The target is a bacterial D-alanine–D-alanine ligase, an enzyme that makes a building block of the cell wall. The site centres on a helical stretch from Y158 to Y173, with loop residues such as M141, T142 and P143 alongside.

Target sequence: MDFPVIVKPCCGDSSVGVCIAHNQQEYKAALMEAFSYENQVVVEQFITGREFSVAVVDGKAYPVVEIAPLEGFYDYKNKYSAGSCVETCPADLSASLTKEMQMYAEKGYEALNLQAYARLDFLMEEDGSMYCLEANTLPGMTPTSLIPQEARVIGMNYPQLCEKLIEVSLKKYQ

Starting binder: MSRRERLSEIAKRLASRLSPESLSELLQFLGGPEPDREDFERFLREVFARIDEEGDEEVSADIRRFFEELRR

In silico complex, binder last:
Amino acid sequence: MDFPVIVKPCCGDSSVGVCIAHNQQEYKAALMEAFSYENQVVVEQFITGREFSVAVVDGKAYPVVEIAPLEGFYDYKNKYSAGSCVETCPADLSASLTKEMQMYAEKGYEALNLQAYARLDFLMEEDGSMYCLEANTLPGMTPTSLIPQEARVIGMNYPQLCEKLIEVSLKKYQ
Amino acid sequence: MSRRERLSEIAKRLASRLSPESLSELLQFLGGPEPDREDFERFLREVFARIDEEGDEEVSADIRRFFEELRR
Repeated sequence: MDFPVIVKPCCGDSSVGVCIAHNQQEYKAALMEAFSYENQVVVEQFITGREFSVAVVDGKAYPVVEIAPLEGFYDYKNKYSAGSCVETCPADLSASLTKEMQMYAEKGYEALNLQAYARLDFLMEEDGSMYCLEANTLPGMTPTSLIPQEARVIGMNYPQLCEKLIEVSLKKYQ
Repeated sequence: MSRRERLSEIAKRLASRLSPESLSELLQFLGGPEPDREDFERFLREVFARIDEEGDEEVSADIRRFFEELRR
């Protein structure tokens, strides 16, 4: 079994009886705790990667955003709260990791034959391995959404970004 | 002036005048799959009616022109 794992009562949708186990000894204790609540227990791989989002606008990657959970532990309110994450732009990455992720975003955009703009979401493991999780061609576009945050890092305010996005979207109407 | 250039000129005025909500709806329409004619005309009537209710005749005129250019 590859650690860490999350151990929780099967029917619980709160943090009661939920443990993260980093080794076999903790795993045994976590099972005893979860079984004290219910007859069935779920064991899941604990996700240890960092999550990121990269806008690609007209084939060009924007600054990288990191999306991280508050405090680093799971609880009931975080599970159901829209404000349970911290969004950091630019992400706290080395210049080389940033350029690498942006390159993957541009290649993903091209390989999927996307047009106009898209949001590409990434997971990076501790060793720097990067995985594109999805591409969203209709991302949220309120002033506090991810792409507007990325645009502000490169000096574009919200109206300037929207003008750009309209312009690139109009390319298909020639 | 090309159709795209006319659309871009109108879009610049709209980007400075529309609420964030209306801009988001416009962007979602432009970024969605290529609509068929019936879906396109239904979308135009619904979006146009909502924006026209805001009472800004200059914005309403620009929206009408924008969608008329899209249909050409």

Below, residues numbered above 100 are the target's, and the rest belong to the helical, 72-residue binder. All structures and binding effects here are computed predictions, not measurements. Each trial alters the reference, the best design so far.

Q: What does A15→S do in helix 1?

A: The variant is expected to be a stronger binder and becomes the reference. Alanine only rests against E163, whereas serine also hydrogen-bonds to its backbone, probably helping by adding a hydroxyl with little bulk. L23 also gains contact with Y158.

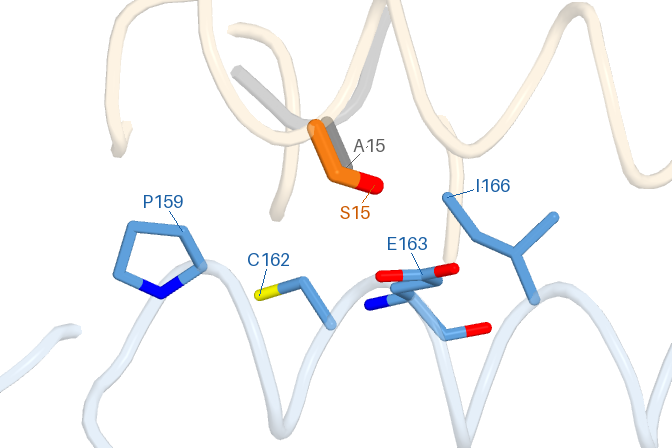
A15→S near P159, C162, E163 and I166, with the old side chain gray, the new one orange and target residues blue. These views use one predicted model apiece and draw its polar contacts as dashes; the description keeps to bonds found in a majority of the models.

Q: How does F66→Y + L70→F fare in helix 4?

A: It scores far below the reference, with no reliable placement on the target. F66 lies against L170, and L70 against Y173. An added hydroxyl or a bulkier ring may disturb this greasy patch.

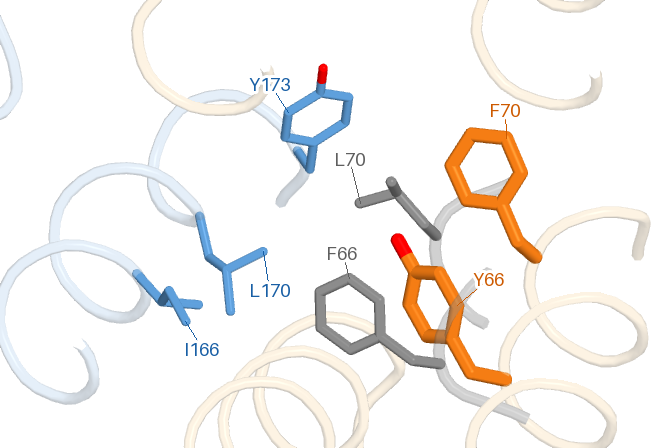
F66→Y + L70→F laid onto the earlier pose, with I166, L170 and Y173.

Q: What about S24→Q + Q28→H + L70→F?

A: A much weaker binder is expected, and its position is uncertain. In the reference, helix 2 meets M141 through S24 and grazes L138 through Q28. With L70 changing too, no single substitution can be blamed.

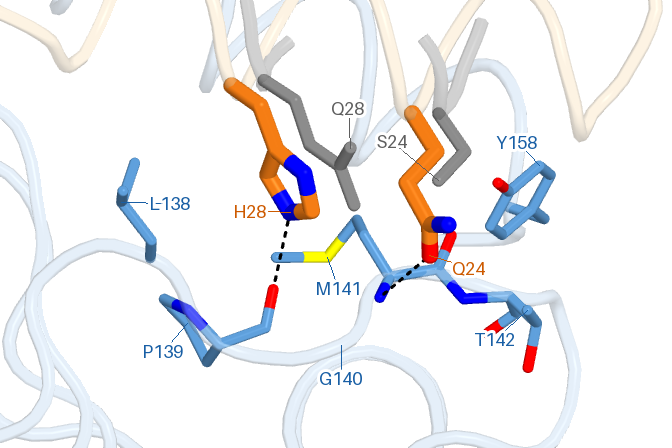
S24→Q and Q28→H beside the target's L138 to T142 and Y158.

Q: What follows from L7→Y + L23→S + L30→W?

A: This scores far below the reference and finds no dependable pose. L7 normally covers L170, L23 meets Y158 and C162, and L30 touches I166, S169 and Y173. Trading these leucines for large rings and a small polar group plausibly spoils the hydrophobic fit.

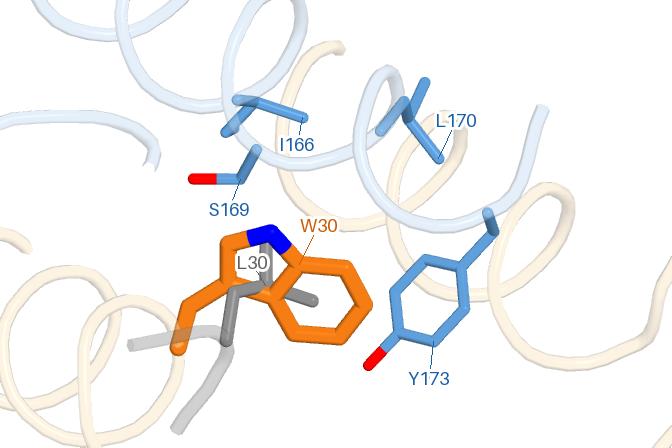
L30→W with I166, S169, L170 and Y173.

Q: And P20→V + L30→P, both in helix 2?

A: The result is expected to be a far weaker binder, with no settled pose. P20 sits against P143 and Y158, and the backbones of P20 and L30 hydrogen-bond to Y158 and K172, respectively. Proline often suits a helix's start, but at position 30 it may distort the last turn.

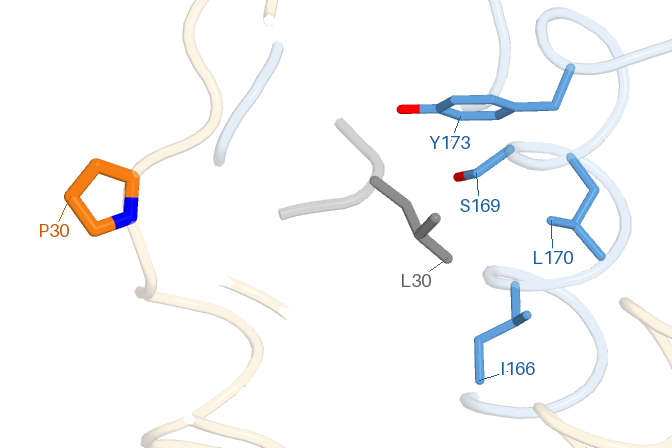
L30→P laid onto the earlier pose, with I166, S169, L170 and Y173.

Q: Does the loop substitution S19→N matter?

A: Yes, it scores far below the reference. Neither residue steadily touches the target, yet hydrogen bonds vanish from R3 to Y173, S15 to E163 and P20 to Y158, while S15 gains contact with C162. Serine may cap the start of helix 2, which would make the effect indirect.

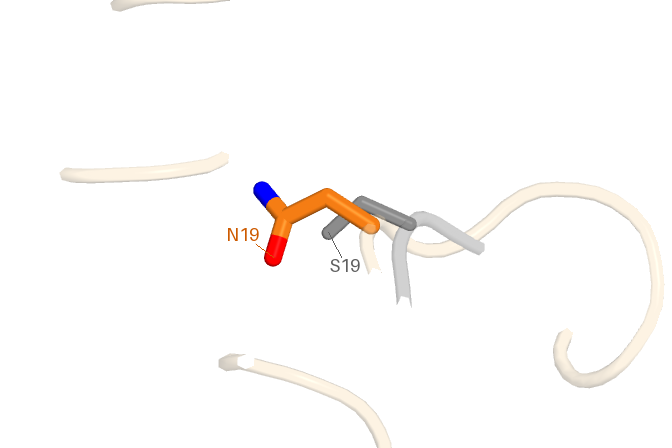
S19→N, with no target residue near enough to draw.

Q: What happens with R4→M + S22→N?

A: Expect a much weaker binder. In helix 1, R4 touches K171 and Q174, whereas M4 meets Y173; position 22 makes no lasting contact either way. The binder shifts, gaining contacts through E5, S8 and S24 but losing those of R3 with Y173, L7 with L170 and K12 with E163.

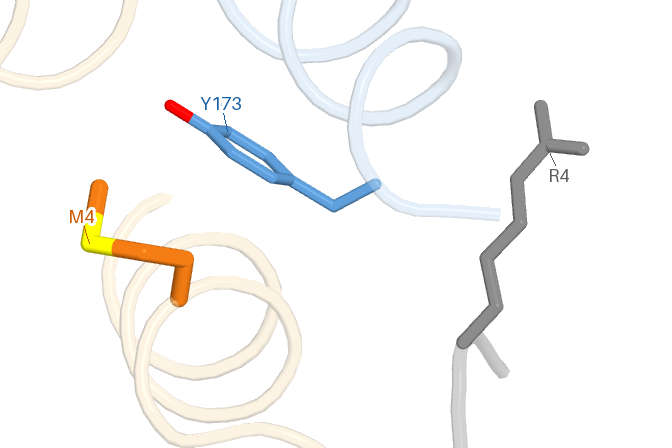
R4→M near Y173, with the old binder laid onto the new pose.

Q: How does K12→H + L23→R compare?

A: It scores far below the reference and cannot be placed with confidence. Histidine largely gives up lysine's positive charge beside the acidic E163, while arginine brings charge to the nonpolar contact with Y158 and C162. Either could hurt.

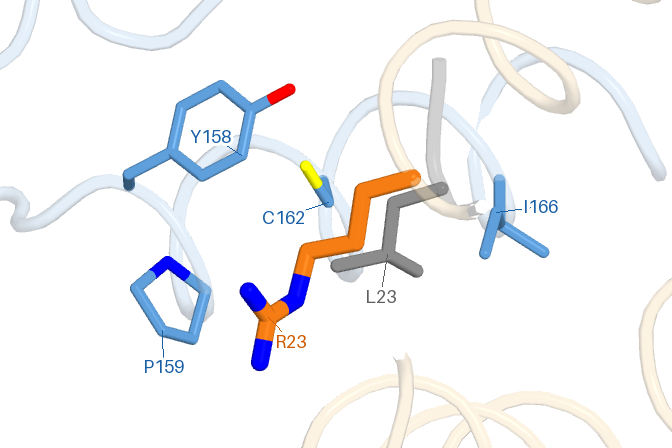
L23→R with Y158, P159, C162 and I166.

Q: What comes of G31→L + P35→M + L70→M?

A: A far weaker binder is predicted, without a trustworthy pose. G31, ending helix 2, brushes L138 and K172, and the loop's P35 skims Y173. Replacing glycine and proline may reshape this turn, though the change at L70 could also contribute.

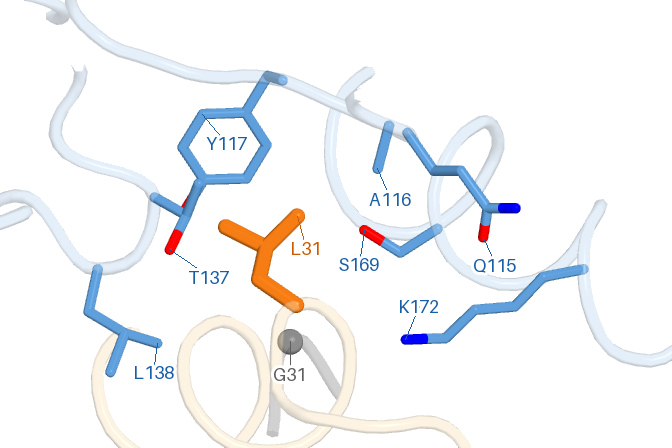
G31→L among target residues including Y117, L138, S169 and K172.

Q: What does L70→F do alone?

A: It scores far below the reference. Phenylalanine still meets Y173, but the hydrogen bonds from S15 to E163 and P20 to Y158 disappear. The larger ring may nudge the whole binder, and it may have contributed to the earlier combinations' results.

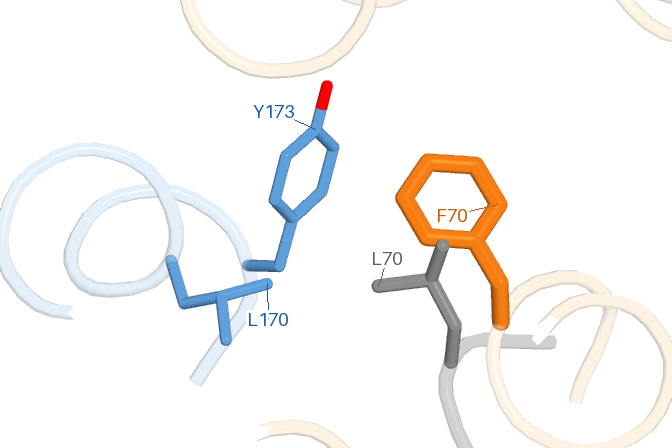
L70→F with L170 and Y173.

Q: Where does R4→M + S24→Q + S60→T land?

A: It scores above the reference and replaces it. M4 trades arginine's K171 contact for Y173 and still touches Q174. The longer Q24 keeps serine's contact with M141 and hydrogen-bonds to the backbone of M141 and T142, while position 60, in helix 4, stays off the interface. These gains may outweigh P20's lost bond to Y158 and L27's lost contacts with M141 and C162. Both M4 and Q24 also appear in poorly scoring variants, so their partners seem to matter.

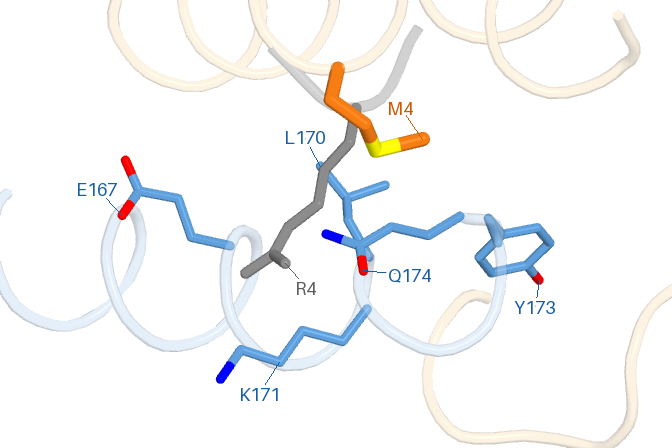
R4→M with E167, L170, K171, Y173 and Q174.

Q: What is the effect of E34→L + L70→F?

A: The pair is expected to make a much weaker binder. In the loop, E34 touches Y173, and leucine adds K172. F70 stays on Y173 and L30 gains L170, but M4 leaves Q174 and S15 loses its bond to E163, a loss also seen with L70→F alone.

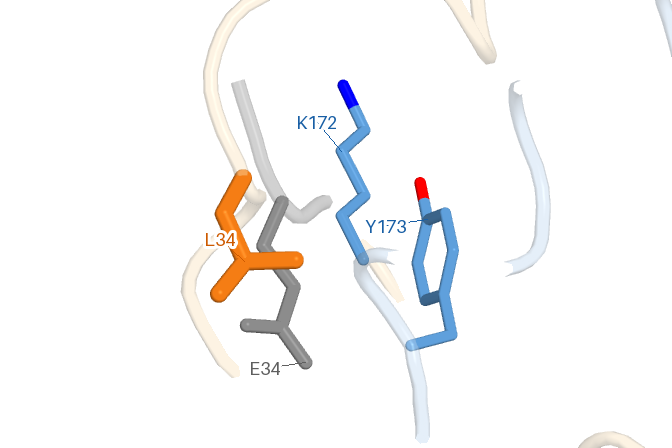
E34→L with K172 and Y173.

Q: How about Q28→W + L30→A + L70→M?

A: This scores far below the reference, and no convincing pose emerges. Alanine probably cannot fill leucine's place against I166 and S169, and tryptophan may crowd L138, which glutamine only brushes. These effects cannot be separated from that of M70.

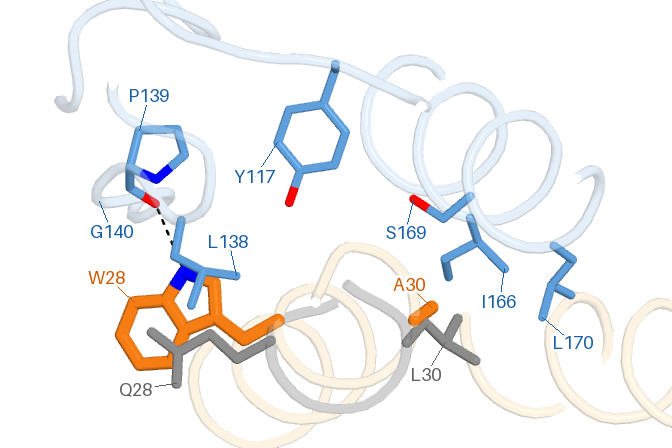
Q28→W and L30→A with target residues including Y117, L138, I166 and S169.

Q: What does S16→Q + E34→L bring?

A: It is expected to be a stronger binder and takes over as the reference. Position 16, in helix 1, only grazes P159 before and after. L34 again adds K172 to the Y173 contact, and Q24 now also rests against T142. Leucine plausibly suits the tyrosine ring and lysine's hydrocarbon stem, though neither substitution is tested alone.

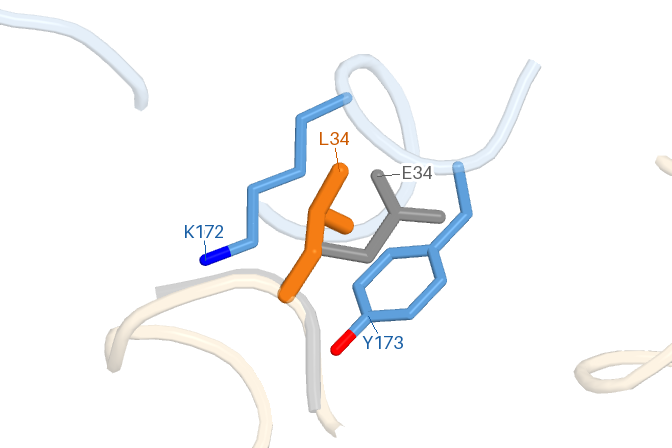
E34→L beside K172 and Y173.

Q: How does L70→F behave on this reference?

A: It scores far below it. The ring keeps leucine's contact with Y173, but R3 loses its hydrogen bond to that residue's backbone and F66 leaves I166. Extra bulk here again seems to unsettle contacts elsewhere.

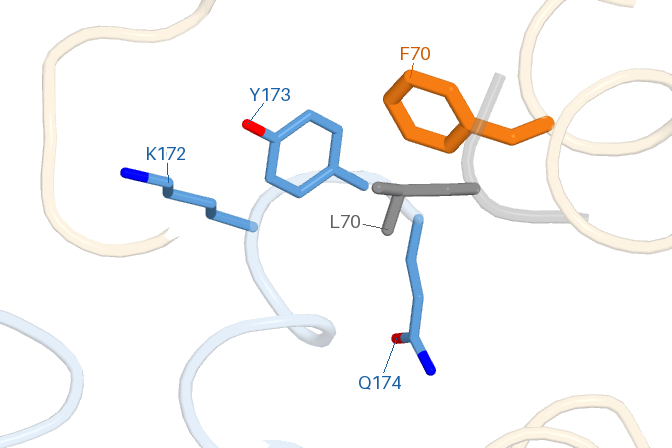
L70→F with K172, Y173 and Q174, the old binder laid onto the new pose.

The best design overall carries R4→M + A15→S + S16→Q + S24→Q + E34→L + S60→T. It is expected to be a far stronger binder than the start, and its interface is modelled with confidence.

Final binder: MSRMERLSEIAKRLSQRLSPESLQELLQFLGGPLPDREDFERFLREVFARIDEEGDEEVTADIRRFFEELRR

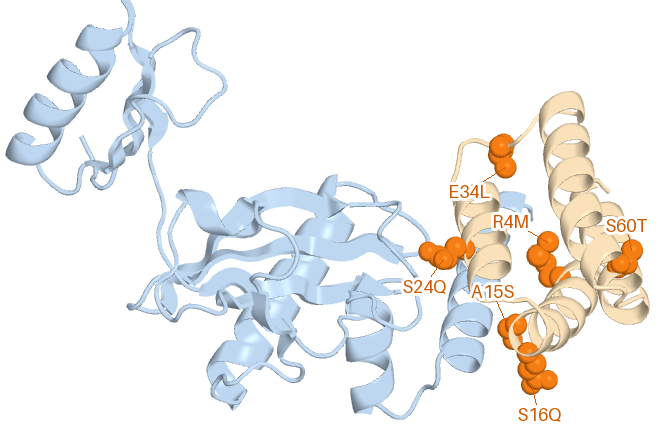
The final complex, with the target pale blue, the binder pale orange and side chains that differ from the start as orange spheres.

For this target, the predictions favor a hydrophobic face along its helix: L23 on C162, L27 on L165, and L7 and F66 on L170, with A11, L26, L27, L30 and F66 gathered around I166. Leucines at 30, 34 and 70 suit Y173, with P20 against P143 and Y158 at one end and M4 against Q174 at the other.

Around that face, they favor a small hydroxyl at 15, which in the final model bonds to the P159 backbone, a longer polar side chain at 24 for M141 and T142, and lysine at 12 beside E163. R3 hydrogen-bonds to the backbone of Y173, and the backbones of L30 and G32 bond to K172.

They argue most clearly against phenylalanine at 70 and asparagine at 19. On evidence from combined substitutions only, they also discourage polar or charged residues at 23, replacing L30, and altering the turn at G31 and P35.